Mutating an antibody Fv against a plasmid stabilization protein

The target is a plasmid stabilization protein from an unclassified Sulfuricurvum.

Target sequence: MNKIEYTQDSLDELDELIAHIYQDSPSRAKSYLTRIEKAISNLSIFPNVGVMCSKKHINVDCRILIVDNYLVFYHYAQQYKLVKILHIVYGNIQYQKLFS

Starting antibody Fv, numbered sequentially along each chain: VH: EVKLHQSGAELVNPGASVKISCKAPGYGIALDFMEWVKQRPGHGLEWIGEIYVLRGVTNYNEKFKDKATFTADTSSNTAYMQLSSLTSDDSAVYYCAKGIMDYWGQGTTVTVSS VL: DIELTQSPSSMYASLGERVTITCKASQDINGDLNWFQQKPGKSPKTLIYHADELQDGVPSRFSGSGSGQDYSLIISSLEFEDMGIYYCLQNHSLPFTFGGGTKLELK

Computed backbone of the complex, before any changes:
Amino acid sequence: MNKIEYTQDSLDELDELIAHIYQDSPSRAKSYLTRIEKAISNLSIFPNVGVMCSKKHINVDCRILIVDNYLVFYHYAQQYKLVKILHIVYGNIQYQKLFS
Amino acid sequence: EVKLHQSGAELVNPGASVKISCKAPGYGIALDFMEWVKQRPGHGLEWIGEIYVLRGVTNYNEKFKDKATFTADTSSNTAYMQLSSLTSDDSAVYYCAKGIMDYWGQGTTVTVSS
Amino acid sequence: DIELTQSPSSMYASLGERVTITCKASQDINGDLNWFQQKPGKSPKTLIYHADELQDGVPSRFSGSGSGQDYSLIISSLEFEDMGIYYCLQNHSLPFTFGGGTKLELK
């Protein structure tokens, strides 16, 4: 089982996303949060399921897990049995800005 | 599989306090809401409130605002509910539930002696 | 507070029968309604969320429908293990509230 660790950026991004949805629909906010959490927790067993960032023309050693309309950017450090969650963002954003 | 495990039954005197724990071993609860629910015979289910574990942000049902206090410890993956100034009306089964209440704890029976 | 009125409060049904339980909200809750089953001495178990989405591991004989203020839980063909108490919950606006419950018993 790989350990899952979150960057502060990913936590702040998730918090903003959930807070915005909660204002309109507590029910939907919790469903999105549950879906994202479940998808991320699956990386503890299957860390290579995400699409490599290089295939999306992002020159960063990372992978992308797609959850509905959200993208989870992460790095798998196999030697440390560690999955590091880098960013959690809504799809169709210009991805280069996340890593500059 | 997500399992919520609650602390054991409590038999307490009126005016005392109890602290109920709710732990999800094996997986983090930091990125979730933890819901708290009261059940008494003849009164059905009542929503007590919730905590967004990551931020410690709480929402209380006004009926329980002076009765219940939520906290959480992300390092131990445990949420807590403290009930204060107990009376016989607080004798009930208390549940925690995760997220959209898709996973429930086994319940904690609190009995306030008369 | 949003009040949920479940109907009936109790009922008897035969094995194989189609069962319908209703939940009426005091205002529009936009499909933010959930259904739970509770057996004696057990914690509640989620059946349906968002009015009509079946929880993983719940038999397909269970379904939900409705919109606005009017919602239903349907068991297409009653089985023995379906006996228990059914609750609806709205999580549309705070405070979240439960219906009074519907006790389902074998005829």
């Amino acid at each position: 089982m790989n350990k899952i660790e979150y960057t502060q950026d990913s936590l702040d991004e998730l918090d903003e996303l959930i807070a915005h949805i909660y204002q309109d629909s507590p029910s939907r906010a919790k469903s999105y949060l549950t879906r994202i959490e479940k998808a991320i927790s699956n990386l503890s067993i299957f860390p290579n399921v995400g699409v490599m960032c290089s295939k999306k023309h992002i020159n960063v050693d990372c992978r992308i897990l797609i959850v509905d309309n959200y993208l989870v950017f992460y790095h798998y450090a196999q030697q440390y049995k560690l999955v590091k969650i880098l960013h959690i963002v809504y799809g169709n954003i210009q991805y280069q800005k996340l890593f500059s | 599989e997500v399992k919520l495990h609650q602390s054991g039954a409590e038999l307490v005197n009126p005016g005392a306090s109890v602290k109920i724990s709710c732990k999800a071993p094996g997986y983090g609860i930091a990125l979730d809401f933890m819901e708290w629910v009261k059940q008494r015979p003849g009164h059905g289910l009542e929503w007590i409130g919730e905590i967004y574990v990551l931020r410690g942000v709480t929402n209380y049902n006004e009926k329980f605002k002076d009765k219940a206090t939520f906290t959480a410890d992300t390092s131990s993956n445990t949420a807590y509910m403290q009930l204060s100034s107990l009376t016989s009306d607080d004798s009930a089964v208390y549940y925690c539930a995760k997220g959209i209440m898709d996973y429930w704890g086994q319940g904690t029976t609190v009995t306030v002696s008369s | 507070d949003i009040e949920l009125t479940q109907s009936p409060s109790s009922m008897y049904a035969s094995l194989g029968e189609r069962v319908t339980i209703t939940c009426k909200a005091s205002q529009d809750i936009n499909g933010d309604l959930n259904w739970f089953q509770q057996k004696p001495g057990k914690s509640p178990k989620t059946l349906i969320y968002h009015a009509d989405e079946l929880q993983d591991g719940v038999p397909s004989r269970f379904s939900g429908s409705g919109s606005g203020q009017d919602y239903s839980l349907i068991i297409s063909s009653l089985e023995f293990e379906d006996m228990g108490i059914y609750y609806c919950l709205q999580n549309h606006s705070l405070p979240f509230t439960f219906g009074g419950g519907t006790k389902l018993e074998l005829k």

All structures here are computer models, and the effects on binding are predicted from them rather than measured.

The first trial mutates light Asp32 to Lys, in CDR-L1, and is predicted to impair binding. The aspartate sits against target Ser27 and hydrogen bonds to it, whereas the longer, positive lysine bonds to the backbone of target Asp24. Light His50 also loses its hydrogen bonds to target Ser27 and Ser31, and light Asn91 loses its backbone bond to that same Ser27. This wider disturbance probably explains the cost. The starting design remains the running best.

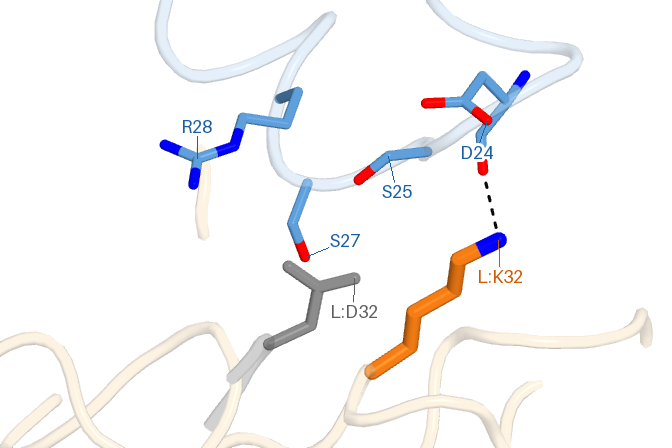
Light Asp32 to Lys, with the old side chain in gray, the new one in orange, and target Asp24, Ser25, Ser27 and Arg28 in blue. Dashes in these pictures mark polar contacts in a single prediction; the discussion ignores those that don't recur across predictions.

Changing heavy Lys98 to His, in CDR-H3, leaves predicted affinity about the same. The lysine forms a salt bridge with target Glu37, while the shorter, mostly neutral histidine finds no lasting partner. Elsewhere, heavy Ile100 gains packing against target Thr34, and light His50 loses its bond to target Ser27. The salt bridge appears dispensable, but a tie does not replace the running best.

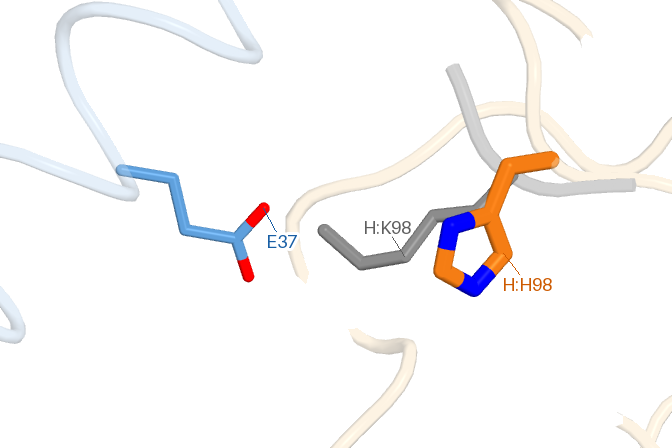
Heavy Lys98 to His, beside target Glu37.

Next door, heavy Gly99 to Tyr also scores level with the running best. Despite its large ring, the tyrosine only grazes target Lys30, as the glycine does. Its neighbors change partners: heavy Asp32 meets target Leu33, and heavy Ile100 leaves target Lys30 to join heavy Met101 against target Thr34. The packing seems to be redistributed without net benefit, and the glycine stays.

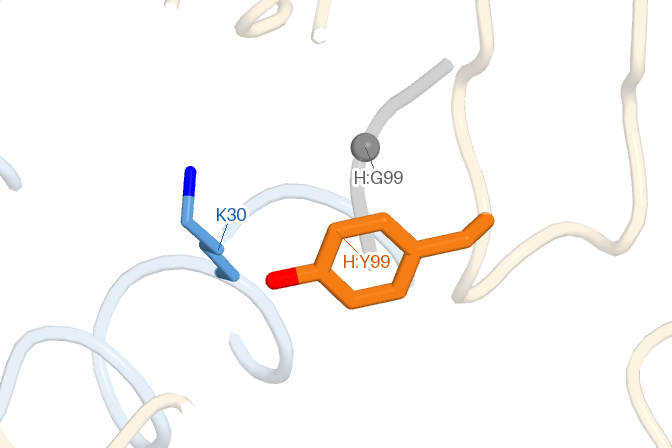
Heavy Gly99 to Tyr near target Lys30, with the old binder laid onto the new pose.

Mutating light Phe96 to Gly, in CDR-L3, makes little predicted difference. The ring rests against target Pro26 and Lys30, and glycine has no side chain to take its place. Hydrogen bonds from light His50 to target Ser31 and from light Asn91 to target Ser27 go too. The contacts do not explain why so much can be given up, and the mutation is not kept.

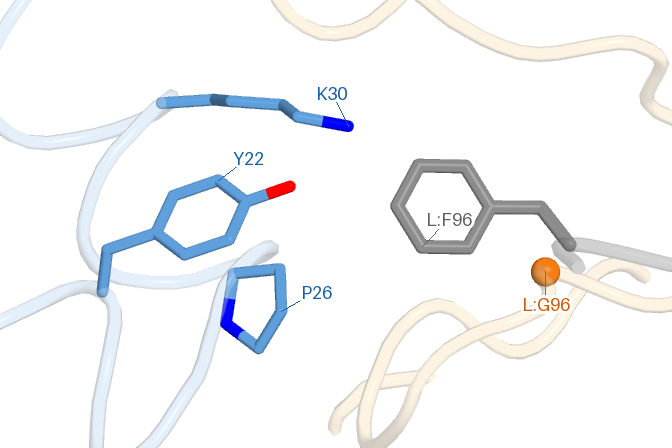
Light Phe96 to Gly, with target Tyr22, Pro26 and Lys30.

Light Phe96 to Gln likewise brings neither a predicted gain nor a loss. The polar amide gives up the ring's packing and only brushes target Lys30. Heavy Leu54 picks up contact with target Asp15, while light His50 drops its bond to target Ser27. Phenylalanine stays, although the position does not appear to need a hydrophobic side chain.

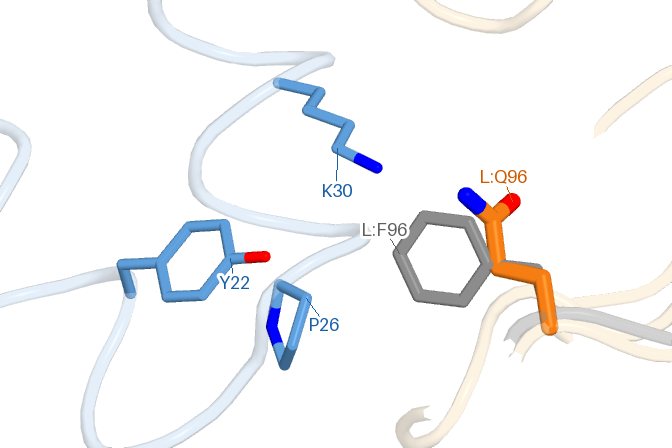
Light Phe96 to Gln, near target Tyr22, Pro26 and Lys30.

In CDR-H1, heavy Gly28 to Ser is predicted to improve binding. The glycine has only a marginal contact with target Glu37, and the serine has no consistent contact with the target, so the contacts do not account for the result. Serine allows fewer backbone conformations than glycine and might steady the loop. This variant becomes the running best.

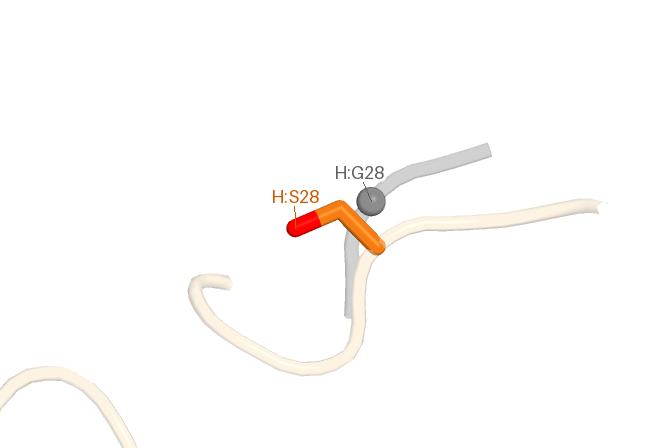
Heavy Gly28 to Ser, with no target residue close enough to be drawn.

On that background, light Asn91 to Asp leaves predicted binding essentially unchanged. Both residues lie against target Ser27 and make the same hydrogen bonds to it, including the backbone-to-backbone link. Aspartate has nearly the shape of asparagine, and its negative charge seems to be tolerated without adding anything. The asparagine is retained.

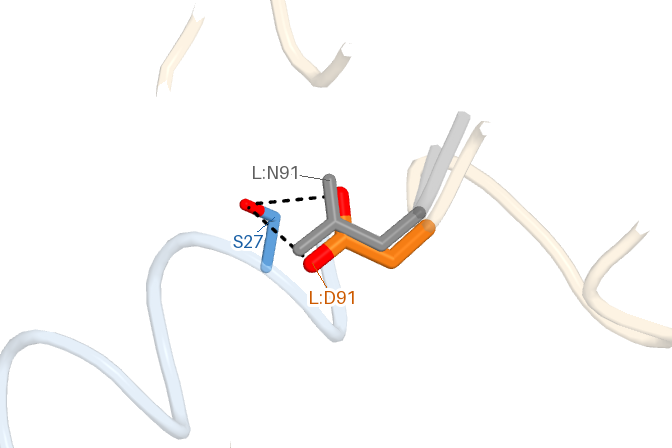
Light Asn91 to Asp, beside target Ser27.

Light His50 to Ala, in CDR-L2, scores on a par with the running best. A methyl group cannot make the histidine's hydrogen bonds to target Ser27 and Ser31, and light Asn91 also loses a bond to target Ser27. Such bonds may be worth little here because water can satisfy the serine hydroxyls instead. The running best stays as it is.

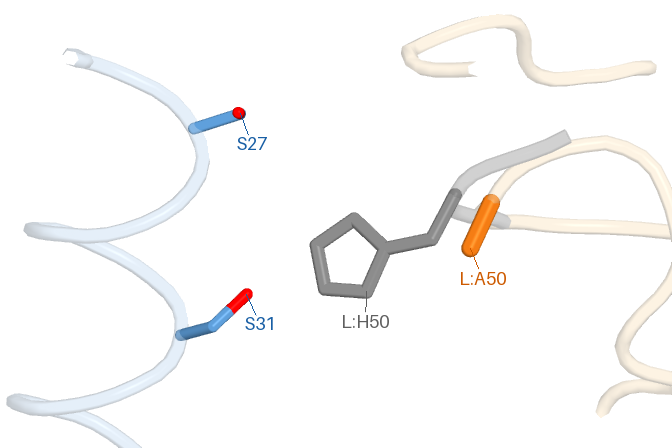
Light His50 to Ala, with target Ser27 and Ser31.

With light Phe96 to Leu, predicted affinity holds steady. Leucine is hydrophobic but smaller, and it trades the ring's packing against target Pro26 and Lys30 for a glancing contact with the lysine. It is not adopted. Light Asp32 also loses its hydrogen bond to target Ser27, which suggests that losing this bond is not enough to explain the first trial.

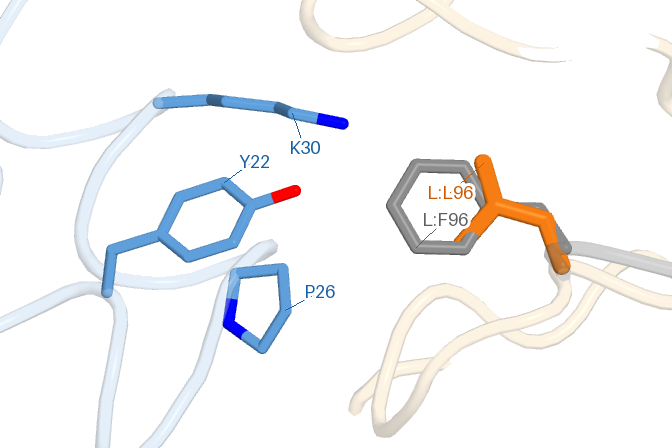
Light Phe96 to Leu, alongside target Tyr22, Pro26 and Lys30.

Heavy Phe33 to Lys, in CDR-H1, produces a large predicted loss. The phenylalanine nestles among target Ile18, Tyr22, Lys30 and Leu33. With lysine, the complex cannot be modelled reliably, so its new contacts are unknown. A positive charge probably suits neither the hydrophobic patch nor the neighboring target Lys30, and the mutation is discarded.

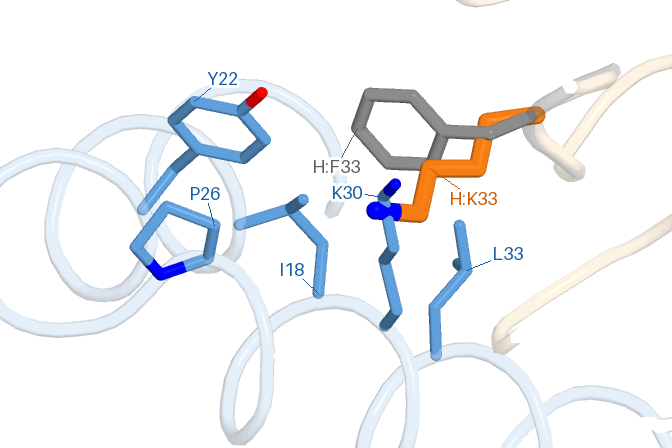
Heavy Phe33 to Lys, with the variant laid onto the earlier design's pose among target Ile18, Tyr22, Pro26, Lys30 and Leu33.

Mutating light Asn91 to His has no clear effect on predicted binding. Histidine still hydrogen bonds to target Ser27, though without the asparagine's packing or backbone-to-backbone pairing. Heavy Gly99 gains a backbone hydrogen bond to target Lys30, and light His50 loses its bond to target Ser27. The position seems to accept varied polar side chains, and asparagine remains.

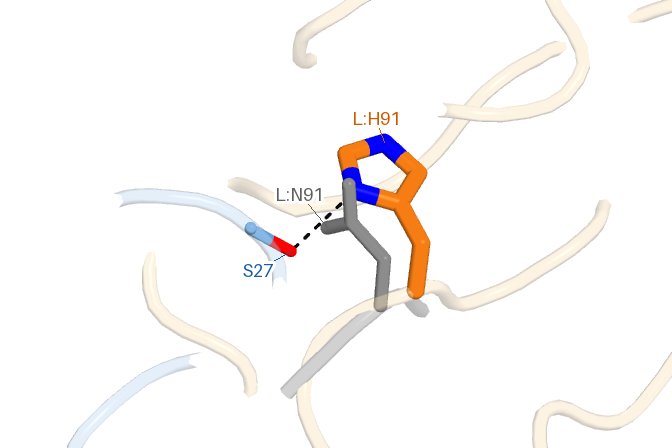
Light Asn91 to His, next to target Ser27.

Heavy Phe33 to Leu scores far below the running best. The ring's fit against target Ile18, Tyr22, Lys30 and Leu33 gives way to a model with no dependable binding arrangement. Since leucine is uncharged, charge alone cannot explain both results at this position. The likelier common cause is the loss of a broad, flat aromatic surface that spans the patch. Phenylalanine is kept.

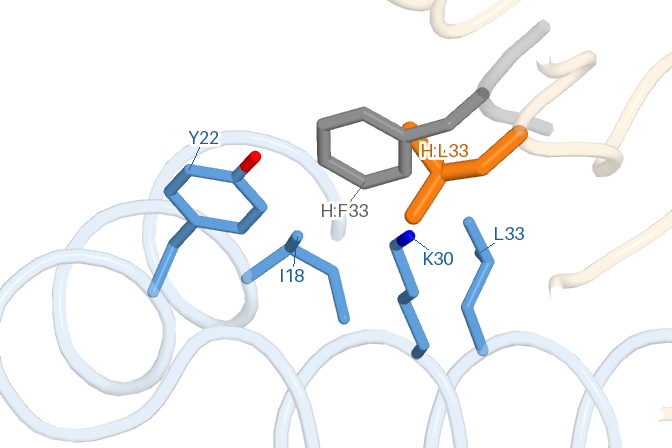
Heavy Phe33 to Leu, among target Ile18, Tyr22, Lys30 and Leu33.

When heavy Glu50 is mutated to Leu, in CDR-H2, predicted affinity decreases sharply. The glutamate hydrogen bonds to target Tyr22 and forms a salt bridge with target Lys30. Leucine can do neither, and the variant's placement on the target becomes uncertain. The carboxylate plausibly secures the polar tips of the same tyrosine and lysine that heavy Phe33 leans against. The running best keeps its glutamate.

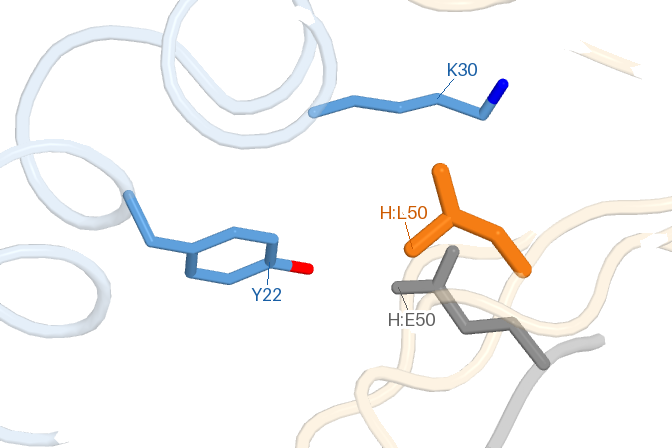
Heavy Glu50 to Leu, with target Tyr22 and Lys30.

Back in CDR-H1, heavy Ala30 to Leu gives a predicted gain. Alanine makes no sustained contact with the target, while the longer leucine just reaches target Leu11. This may extend the hydrophobic surface that heavy Leu31 and Leu54 already present, although so faint a contact is an incomplete explanation. The leucine joins heavy Ser28 in the running best.

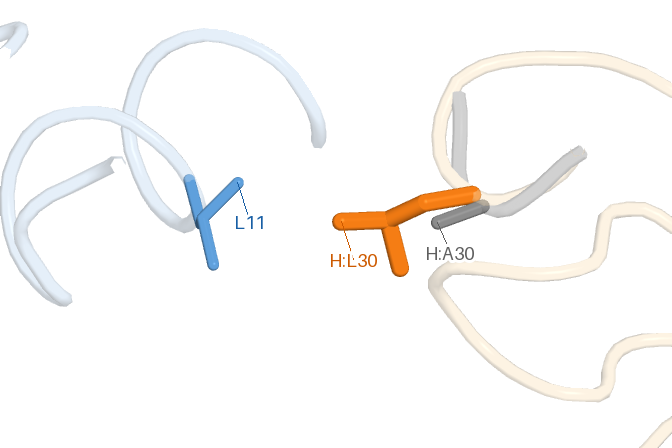
Heavy Ala30 to Leu, near target Leu11.

Heavy Tyr52 to Arg, in CDR-H2, scores about the same as this new running best. The tyrosine lies against target Ile18, whereas arginine forms a salt bridge with target Asp15 and rests on target Ala19. Heavy Phe33 gains packing with target Ile18, as does heavy Glu50 with target Tyr22, but heavy Asp32 comes close to the like charge of target Glu37. These effects may cancel, and the mutation is not carried forward.

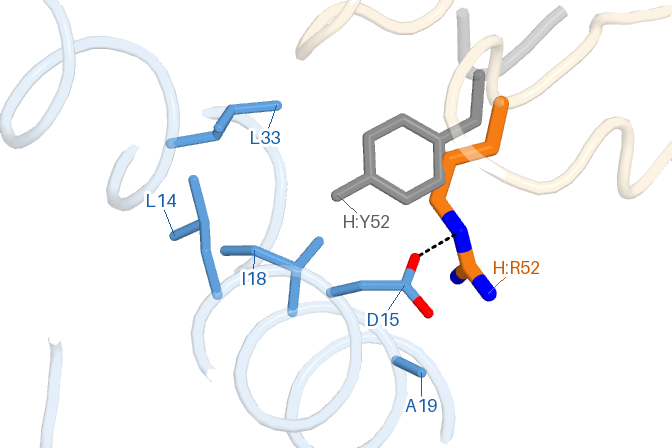
Heavy Tyr52 to Arg, with target Leu14, Asp15, Ile18, Ala19 and Leu33.

Light Phe96 to Trp results in a predicted loss. Tryptophan keeps the packing against target Pro26 but not against target Lys30. Nearby, target Ser27 loses its packing with light Asp32 and its hydrogen bonds with light Asn91. Since glycine, glutamine and leucine are all tolerated, the bulkier ring probably crowds its neighbors out of position. The mutation is dropped.

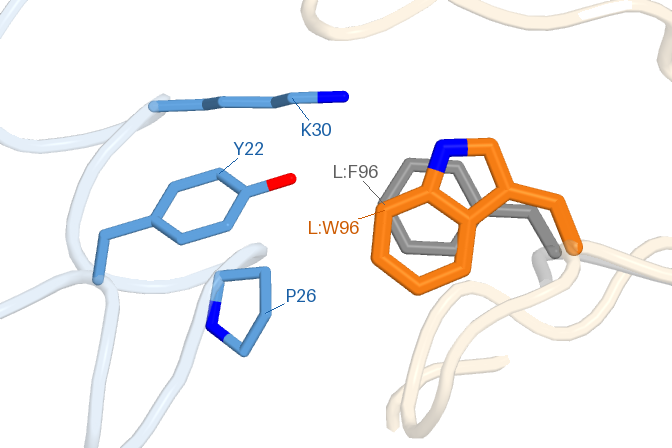
Light Phe96 to Trp, beside target Tyr22, Pro26 and Lys30.

The best design overall carries heavy Gly28 to Ser and heavy Ala30 to Leu. It scores far above the starting design, and its interface is modelled with confidence.

Final sequence: VH: EVKLHQSGAELVNPGASVKISCKAPGYSILLDFMEWVKQRPGHGLEWIGEIYVLRGVTNYNEKFKDKATFTADTSSNTAYMQLSSLTSDDSAVYYCAKGIMDYWGQGTTVTVSS VL: DIELTQSPSSMYASLGERVTITCKASQDINGDLNWFQQKPGKSPKTLIYHADELQDGVPSRFSGSGSGQDYSLIISSLEFEDMGIYYCLQNHSLPFTFGGGTKLELK

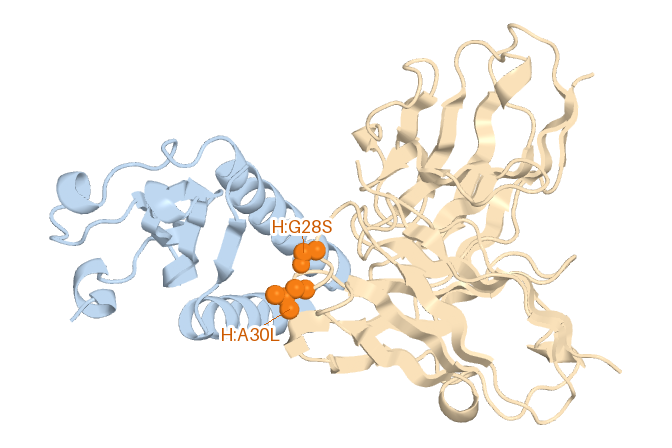
The whole final complex, with the target in pale blue, the binder in pale orange, and heavy Ser28 and Leu30 as orange spheres.

Against this mostly helical site, the predictions favor a binder built around heavy Phe33 and Glu50: an aromatic ring against target Tyr22, Lys30 and Leu33, and a carboxylate to engage that tyrosine and lysine. Around them, heavy Glu35 pairs with target Lys30, heavy Arg55 pairs with target Asp15, heavy Asn59 bonds to target Tyr22, and heavy Leu31 and Leu54 add hydrophobic packing, though no trial tests these positions. The predicted gains lie at the edge of the interface, with serine at heavy position 28 and leucine at heavy position 30.

On the light chain, the predictions favor aspartate over lysine at position 32, accept several polar residues at 91, and tolerate phenylalanine or the smaller residues tried at 96. They argue against tryptophan at that last position, and most strongly against giving up the ring of heavy Phe33 or the carboxylate of heavy Glu50.